Side-chain swaps in a minibinder against SPT4 homolog 1

The binder covers a patch on transcription elongation factor SPT4 homolog 1, from Streptophyta, made up of a short helical stretch with neighbouring strand and loop residues. The patch mixes tryptophans and other hydrophobic side chains with arginines, a serine and an aspartate. All structures and binding effects described here come from computation, and none is an experimental measurement.

Target sequence: MGEAPAQIPTSFGHELRACLRCRLVKTYDQFRDSGCENCPFFKIEDDHERIVDVTTPNFNGIISMMDPRRSWAARWLRIGKFAPGCYTLAVSEALPEEMQFICQQARVQYVPPKRI

Starting binder sequence: SMNDSISILLLMVIDQFVLAAFHSAKRGDKKSAREFLDSVARTTDILREFIGTQEVSQEVLDEVSRVLAEFGRKVAETRRIIAQ

Computed backbone of the complex, before any changes:
């Protein structure tokens, strides 16, 4: 199941957003058109409010992770079970509480960004 | 600490070169595999110099040791593939 790669950003300019749960980086249009490959339970396709709620333009660093299952870096970043794709090293904002509840109902893990 | 973060970032770079070398070797591209292994060696030297001269927490030093051992085993496997 998660072996298919996520979309790769079509540009690296001004439209990039990162998923607040899995930190996948794509453009707004890609999130609007296809959602987050790792987080289908957010159901953000064509839903501007949800896209803005679960993605952020405020992130730092990007790593291309084409083999997350074998990568030590992916294990360190807690993306080892996610689809191959581009990921941010850090997001500055937490997932809104309503969306954290959705994660709990879907029985998926969410780790807030200010961990240290 | 900033030094802990720099050490972890250097490990992430080495990890990517290790995997690139491995995948290049598996597809038969020995030239690329060797070039990526050279990058592994150079970046590892940079990391070892950094942790030997800067204050880095013991937790990160221990992680660096474990992870470099893991990388060493993958590099050895990659070299075996190249030799075939």
């Amino acid at each position: 199941m998660g072996e298919a790669p996520a979309q790769i950003p079509t540009s690296f300019g001004h439209e990039l957003r990162a998923c607040l749960r899995c930190r996948l980086v794509k453009t707004y249009d890609q999130f609007r058109d296809s959602g987050c490959e790792n987080c289908p339970f957010f159901k953000i396709e064509d839903d501007h409010e949800r896209i803005v709620d679960v993605t952020t333009p405020n992130f730092n660093g990007i790593i291309s992770m084409m083999d997350p299952r074998r990568s030590w870096a992916a294990r360190w970043l807690r993306i080892g079970k996610f689809a191959p794709g581009c990921y941010t090293l850090a997001v500055s904002e937490a997932l809104p509480e309503e969306m954290q509840f959705i994660c709990q109902q879907a029985r998926v893990q969410y780790v807030p960004p200010k961990r240290i | 600490s900033m030094n802990d973060s720099i050490s972890i970032l250097l490990l992430m770079v080495i990890d990517q070169f290790v995997l690139a070398a491995f995948h290049s070797a598996k597809r038969g591209d020995k030239k690329s595999a060797r070039e990526f292994l050279d990058s592994v060696a150079r970046t590892t030297d940079i990391l070892r110099e950094f942790i030997g001269t800067q204050e880095v927490s013991q937790e990160v030093l221990d992680e660096v040791s474990r992870v470099l051992a893991e990388f060493g085993r993958k590099v050895a496997e990659t070299r075996r593939i190249i030799a075939q």

The 84-residue binder meets the target through its first and third helices. Swaps always refer to binder residues, and target residues are identified as such. Each variant is compared with the running best, initially the starting design.

If E70→D/F71→R is applied to the binder, predicted binding drops sharply, and the variant has no reliable placement on the target. In helix 3, E70 forms a salt bridge with target R75, and F71 lies against target W72. Aspartate shortens the acid's reach, while arginine replaces an aromatic ring with a positive charge, so either swap could be responsible.

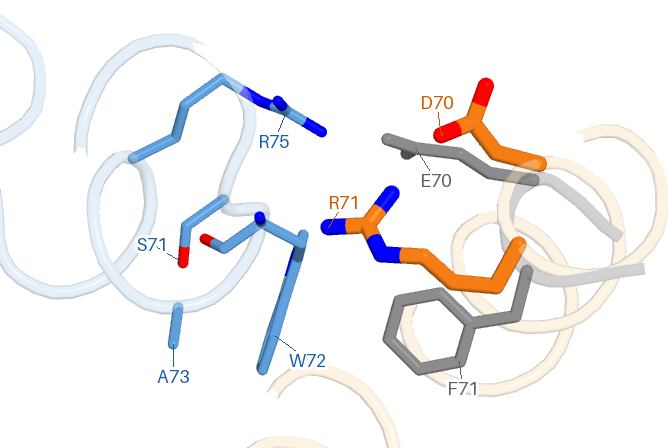
E70→D/F71→R near target W72 and R75, overlaid on the earlier pose, with old side chains gray, new ones orange and target residues blue. In every panel, a dashed line is a polar contact in that particular model; the discussion ignores those that don't recur across predictions.

With D15→G/E70→A in place, the binder is predicted to fall far short of the running best, and its pose becomes uncertain. D15, in helix 1, hydrogen-bonds to target S71 and to the backbone of target W72 and A73. Glycine cannot supply these side-chain bonds, and alanine cannot pair with target R75, so the variant probably loses polar anchoring on both helices.

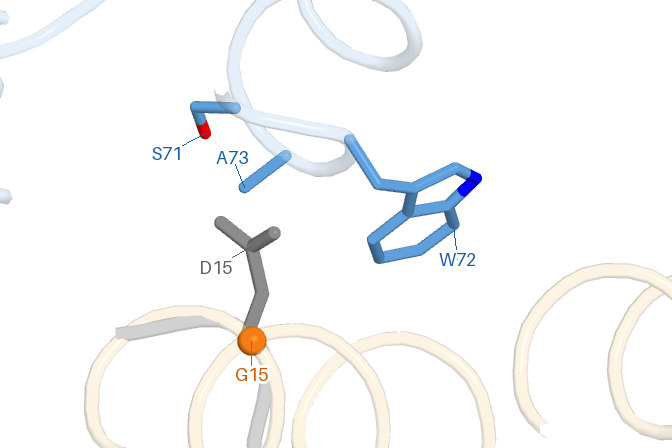
D15→G beside target S71, W72 and A73, overlaid on the earlier pose.

For the M12→L/H23→N variant, computed affinity declines steeply, with no dependable pose. Both positions are in helix 1, where M12 nestles among target W72, A73, W76 and L77, and H23 hydrogen-bonds to target D67. Branched leucine may fit less well than flexible methionine, or asparagine may miss the aspartate.

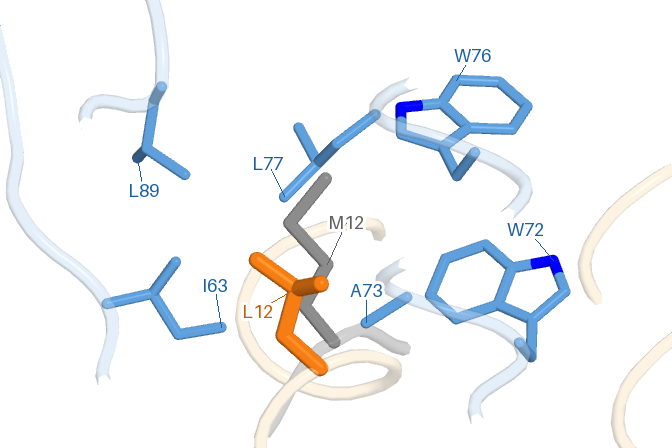
M12→L among target W72, A73, W76 and L77.

The D15→L/V67→W variant is built from the running best and is predicted to be a much weaker binder, without a settled pose. Leucine resembles D15 in shape but cannot make its hydrogen bonds. V67, in helix 3, already touches target W72, so a bulky tryptophan there may crowd the interface.

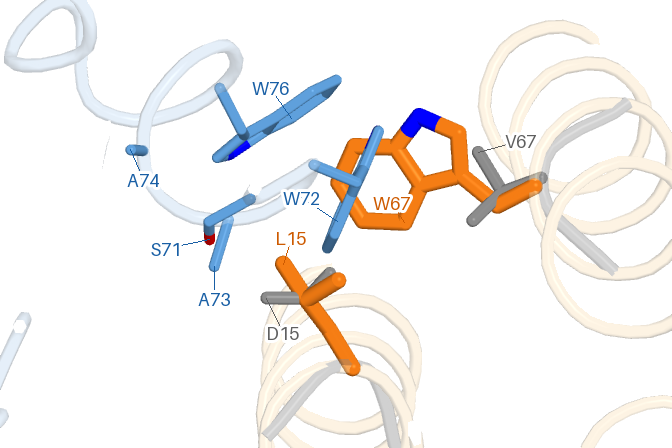
D15→L/V67→W near target S71, W72, A73 and W76, overlaid on the earlier pose.

Applying L11→K/E63→R sends predicted binding far down and leaves the placement unresolved. L11, in helix 1, rests on target W72, while E63, in helix 3, hydrogen-bonds to that tryptophan and lies against target W76. The swaps remove a hydrophobic contact and a hydrogen-bond acceptor, and they add positive charge that probably suits this arginine-bearing patch poorly.

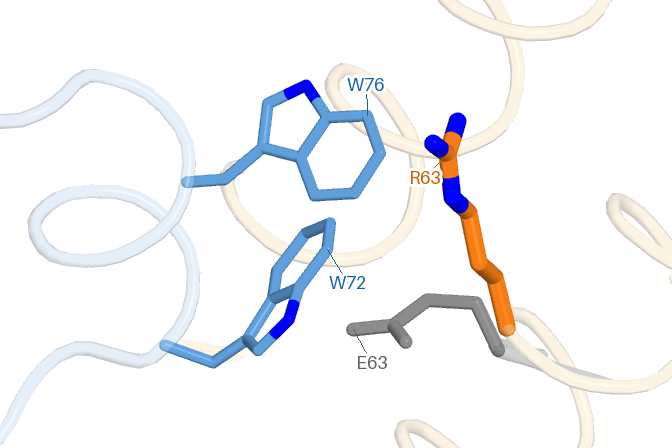
E63→R beside target W72 and W76, overlaid on the earlier pose.

With F22→M/F71→L in place, the modelled binder underperforms the running best. F22, in helix 1, only grazes target R70, and methionine makes no lasting contact. L71 loses the contact that F71 has with target W72, suggesting that a smaller aliphatic side chain cannot stand in for the ring. A new hydrogen bond from binder Q16 to target S71 does not compensate.

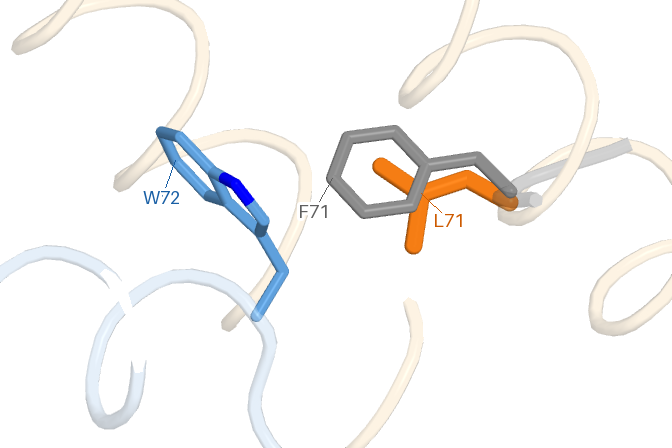
F71→L beside target W72.

For the E70→Q/F71→V variant, predicted affinity declines. Neutral glutamine merely brushes target R75 in place of the salt bridge, and valine does not hold contact with target W72. This variant and the previous one both give up the F71 ring, which points to its value, although each has a second swap.

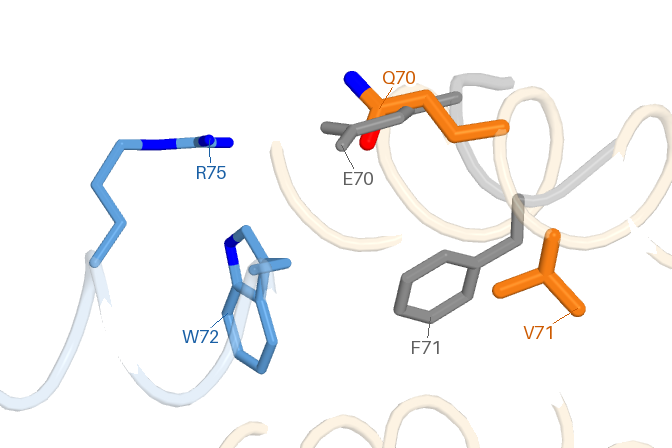
E70→Q/F71→V beside target W72 and R75.

The F22→Y/I51→V variant, made from the running best, is predicted to be the stronger binder. Y22 lies against target R70, which phenylalanine only grazed, and tyrosine's electron-rich ring is a natural partner for arginine. Binder E77 also gains a salt bridge with target R70, while binder I8 loses contact with target W72. Position 51, in helix 2, has no persistent target contact, so tyrosine is the likelier contributor, though it is not tested alone. Both swaps are carried forward.

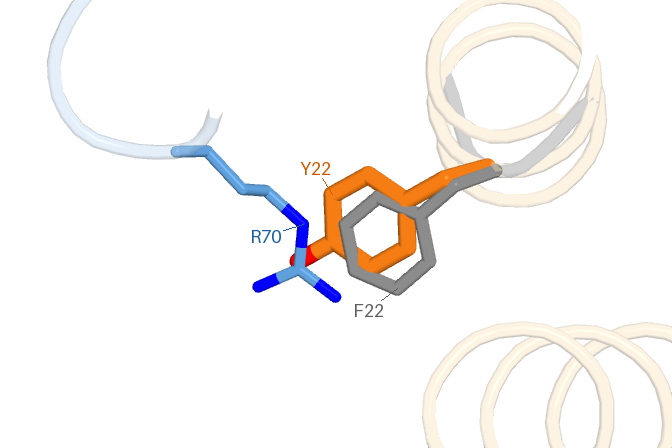
F22→Y beside target R70.

If E63→G/E70→D is applied, binding is expected to fall substantially. Glycine gives up the hydrogen bond to target W72 and the contact with target W76. D70 keeps its charge but no longer engages target R75, which suggests that length matters here. The salt bridge from binder E77 to target R70 also disappears, although binder H23 gains packing against target D67.

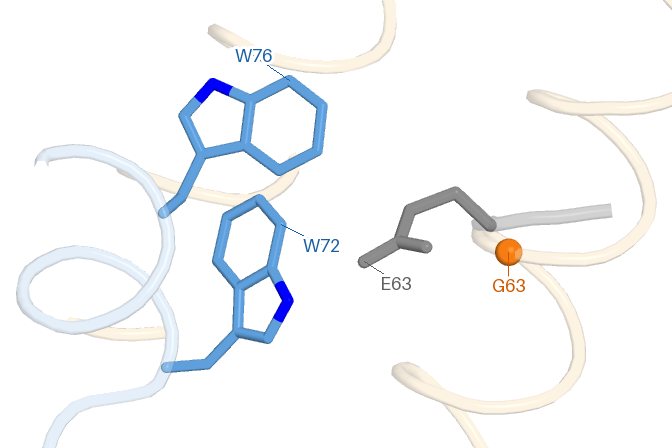
E63→G beside target W72 and W76.

With K31→E/V67→A in place, the binder is predicted to roughly match the running best. Position 31, in helix 2, stays clear of the target, and A67 still touches target W72, so a small side chain seems sufficient there. Binder I8 regains contact with target W72 and binder H23 settles against target D67, but neither swap is kept.

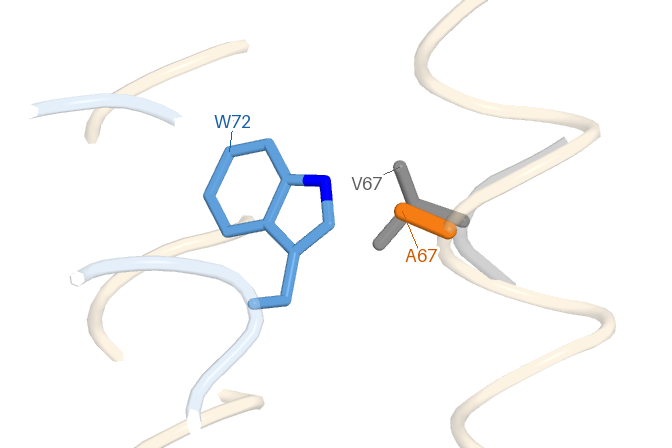
V67→A beside target W72.

For the Q16→I/E70→F variant, modelled affinity drops a long way. Q16, in helix 1, rests on target I63, which isoleucine scarcely reaches despite being hydrophobic. F70 loses the pairing with target R75. Target R70 also loses its salt bridge with binder E77 and a backbone hydrogen bond that binder K74 makes in the running best, suggesting a wider loosening of helix 3.

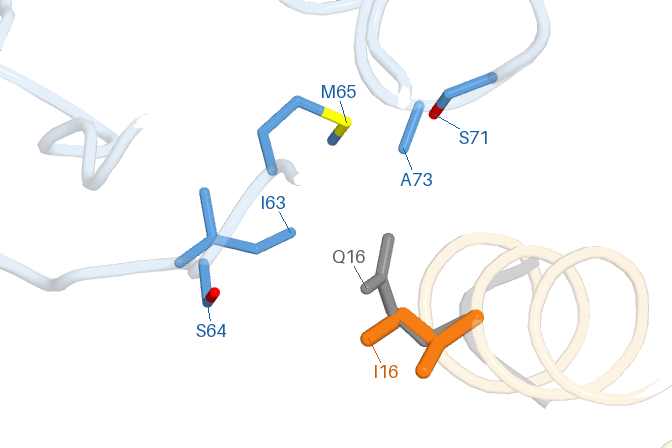
Q16→I near target I63, M65, S71 and A73.

Built from the running best, the L19→K/K74→E variant is computed to bind far more weakly. In helix 1, K19 keeps leucine's contacts with target R70 and S71 and adds a hydrogen bond to the backbone of that arginine. E74 loses its own bond to that backbone, and the binder's E77 salt bridge goes too. Lysine beside the target arginine may be costly, or E74 may repel the binder's nearby glutamates, but the contacts do not settle the cause.

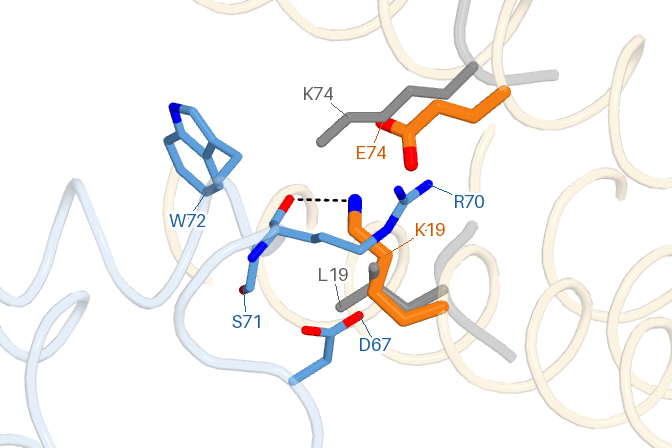
L19→K/K74→E near target D67, R70, S71 and W72.

If M12→R/E63→K is applied, predicted binding falls heavily and no credible pose emerges. Arginine puts a charge where methionine fills the hydrophobic space by target W72, A73, W76 and L77. Lysine cannot accept the hydrogen bond from target W72 as E63 does. Both changes plausibly disturb the fit around the tryptophans.

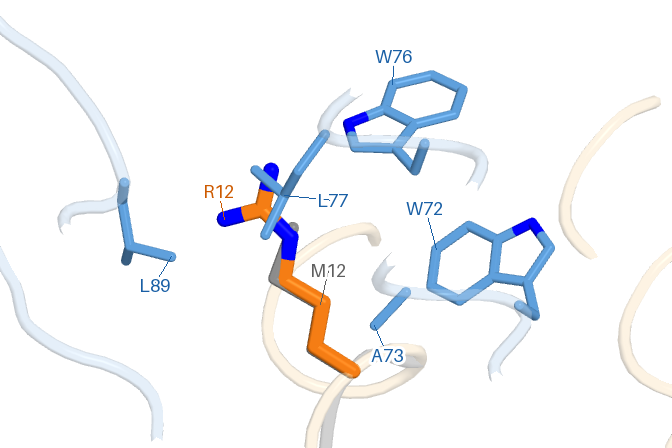
M12→R among target W72, A73, W76 and L77, overlaid on the earlier pose.

With L19→V/Y22→R in place, the binder is expected to trail the running best by a wide margin. The shorter V19 gives up leucine's packing and only skims target D67 and S71. R22 still touches target R70, but now sets like charges side by side. Binder H23 loses its hydrogen bond to target D67, and binder E77 its salt bridge, consistent with this end of the interface loosening.

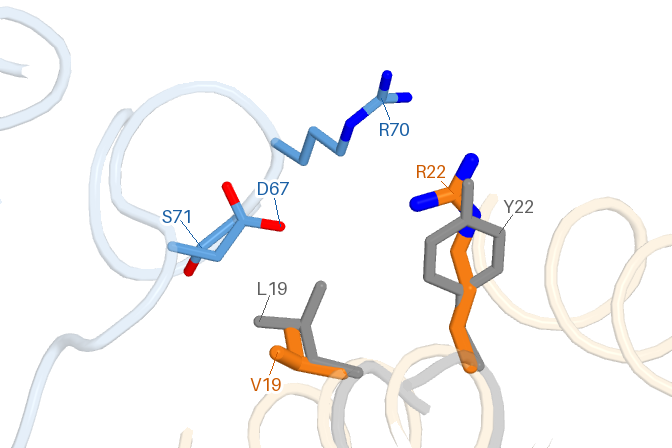
L19→V/Y22→R near target D67, R70 and S71.

For the S5→E/A41→D variant, predicted affinity improves. Neither position 5, in helix 1, nor position 41, in helix 2, holds a target contact before or after. The only gain is packing of binder H23 against target D67, which also appears in weaker variants and so explains little. Added negative charge might favor approach to the target's arginines, but that is conjecture. Both swaps are carried forward.

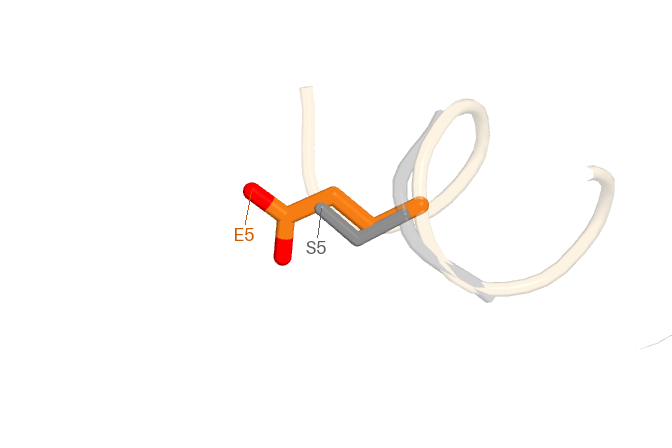
S5→E, with no target residue close enough to be drawn.

The G72→D/K74→S variant derives from the running best and is predicted to be neither clearly stronger nor weaker. Binder position 72, in helix 3, stays out of contact. S74 gives up the hydrogen bond to the backbone of target R70 but also removes a positive charge near target R75, and these effects may cancel. The running best is unchanged.

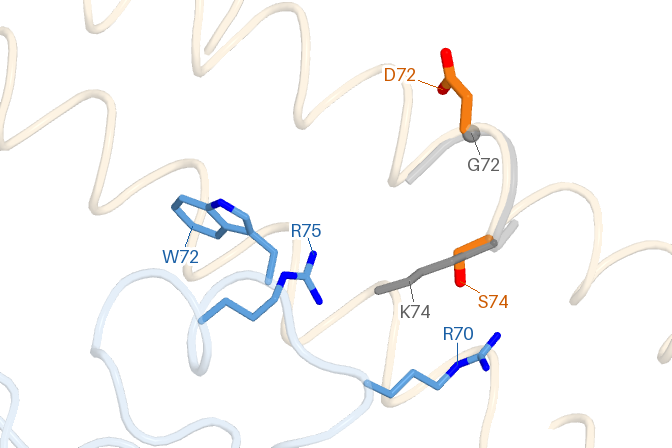
G72→D/K74→S near target R70, W72 and R75.

If D15→S/E70→G is applied, computed binding goes down sharply and the pose is undetermined. Serine can hydrogen-bond, but it is short and neutral, and probably cannot reproduce the hold of D15 on target S71 and the adjoining backbone. Glycine removes the partner of target R75 and may also destabilize helix 3.

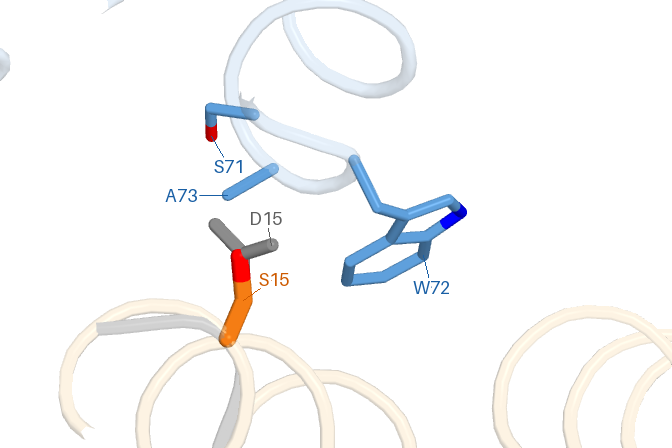
D15→S beside target S71, W72 and A73, overlaid on the earlier pose.

With D15→I/E77→Y in place, the binder is predicted to do far worse than the running best, again without a trustworthy pose. Isoleucine offers no hydrogen bonds to target S71 or the backbone of target W72 and A73. Tyrosine, in helix 3, lacks the charge that pairs E77 with target R70.

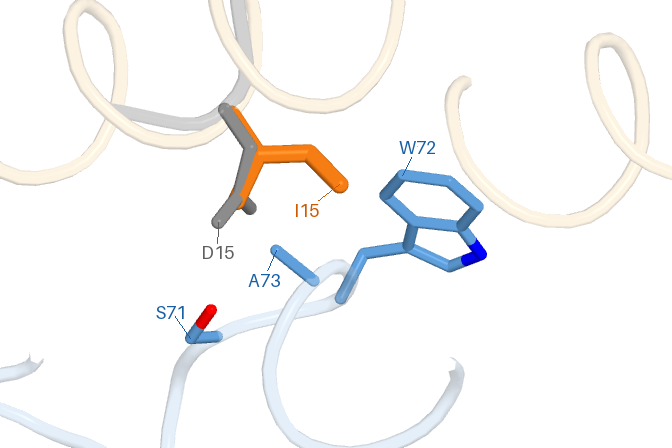
D15→I beside target S71, W72 and A73, overlaid on the earlier pose.

The best design overall carries S5→E/F22→Y/A41→D/I51→V. It is predicted to bind far better than the starting design, and its interface is modelled with confidence.

Final binder sequence: SMNDEISILLLMVIDQFVLAAYHSAKRGDKKSAREFLDSVDRTTDILREFVGTQEVSQEVLDEVSRVLAEFGRKVAETRRIIAQ

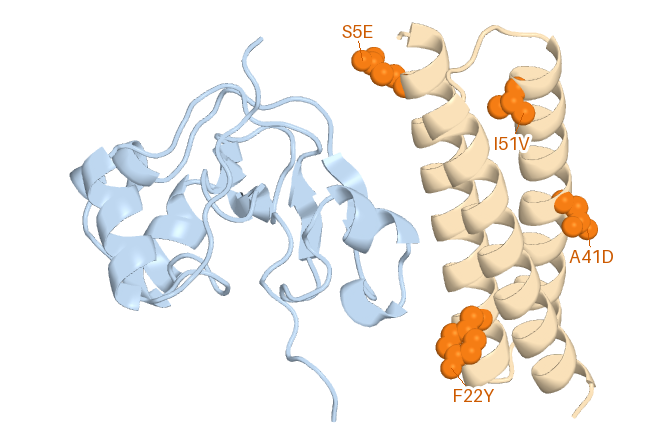
The final complex, with the target pale blue, the binder pale orange and the side chains that differ from the start as orange spheres.

The predictions favor a binder that surrounds the target's tryptophans with hydrophobic side chains and fixes them in place with polar contacts. On the binder, this means flexible M12 against target W72, A73, W76 and L77, with L11, aromatic F71 and valine or alanine at position 67 around target W72, and I8 on target W76. Binder D15 appears central, since every variant replacing it loses a reliable pose. Full-length glutamates are favored at binder positions 63, 70 and 77, facing target W72, R75 and R70, respectively. Binder L19 and Y22 cover target R70, while Q16 meets target I63 and H23 meets target D67. Binder K74 appears dispensable.

The predictions disfavor shortening or neutralizing the interface acids, removing the ring at binder position 71, adding bulk at 67, and introducing positive charge at 11, 12, 19, 22, 63 or 71. Added acids away from the interface are tolerated and sometimes favored. Because all swaps come in pairs, these preferences are inferences, best supported where several variants agree.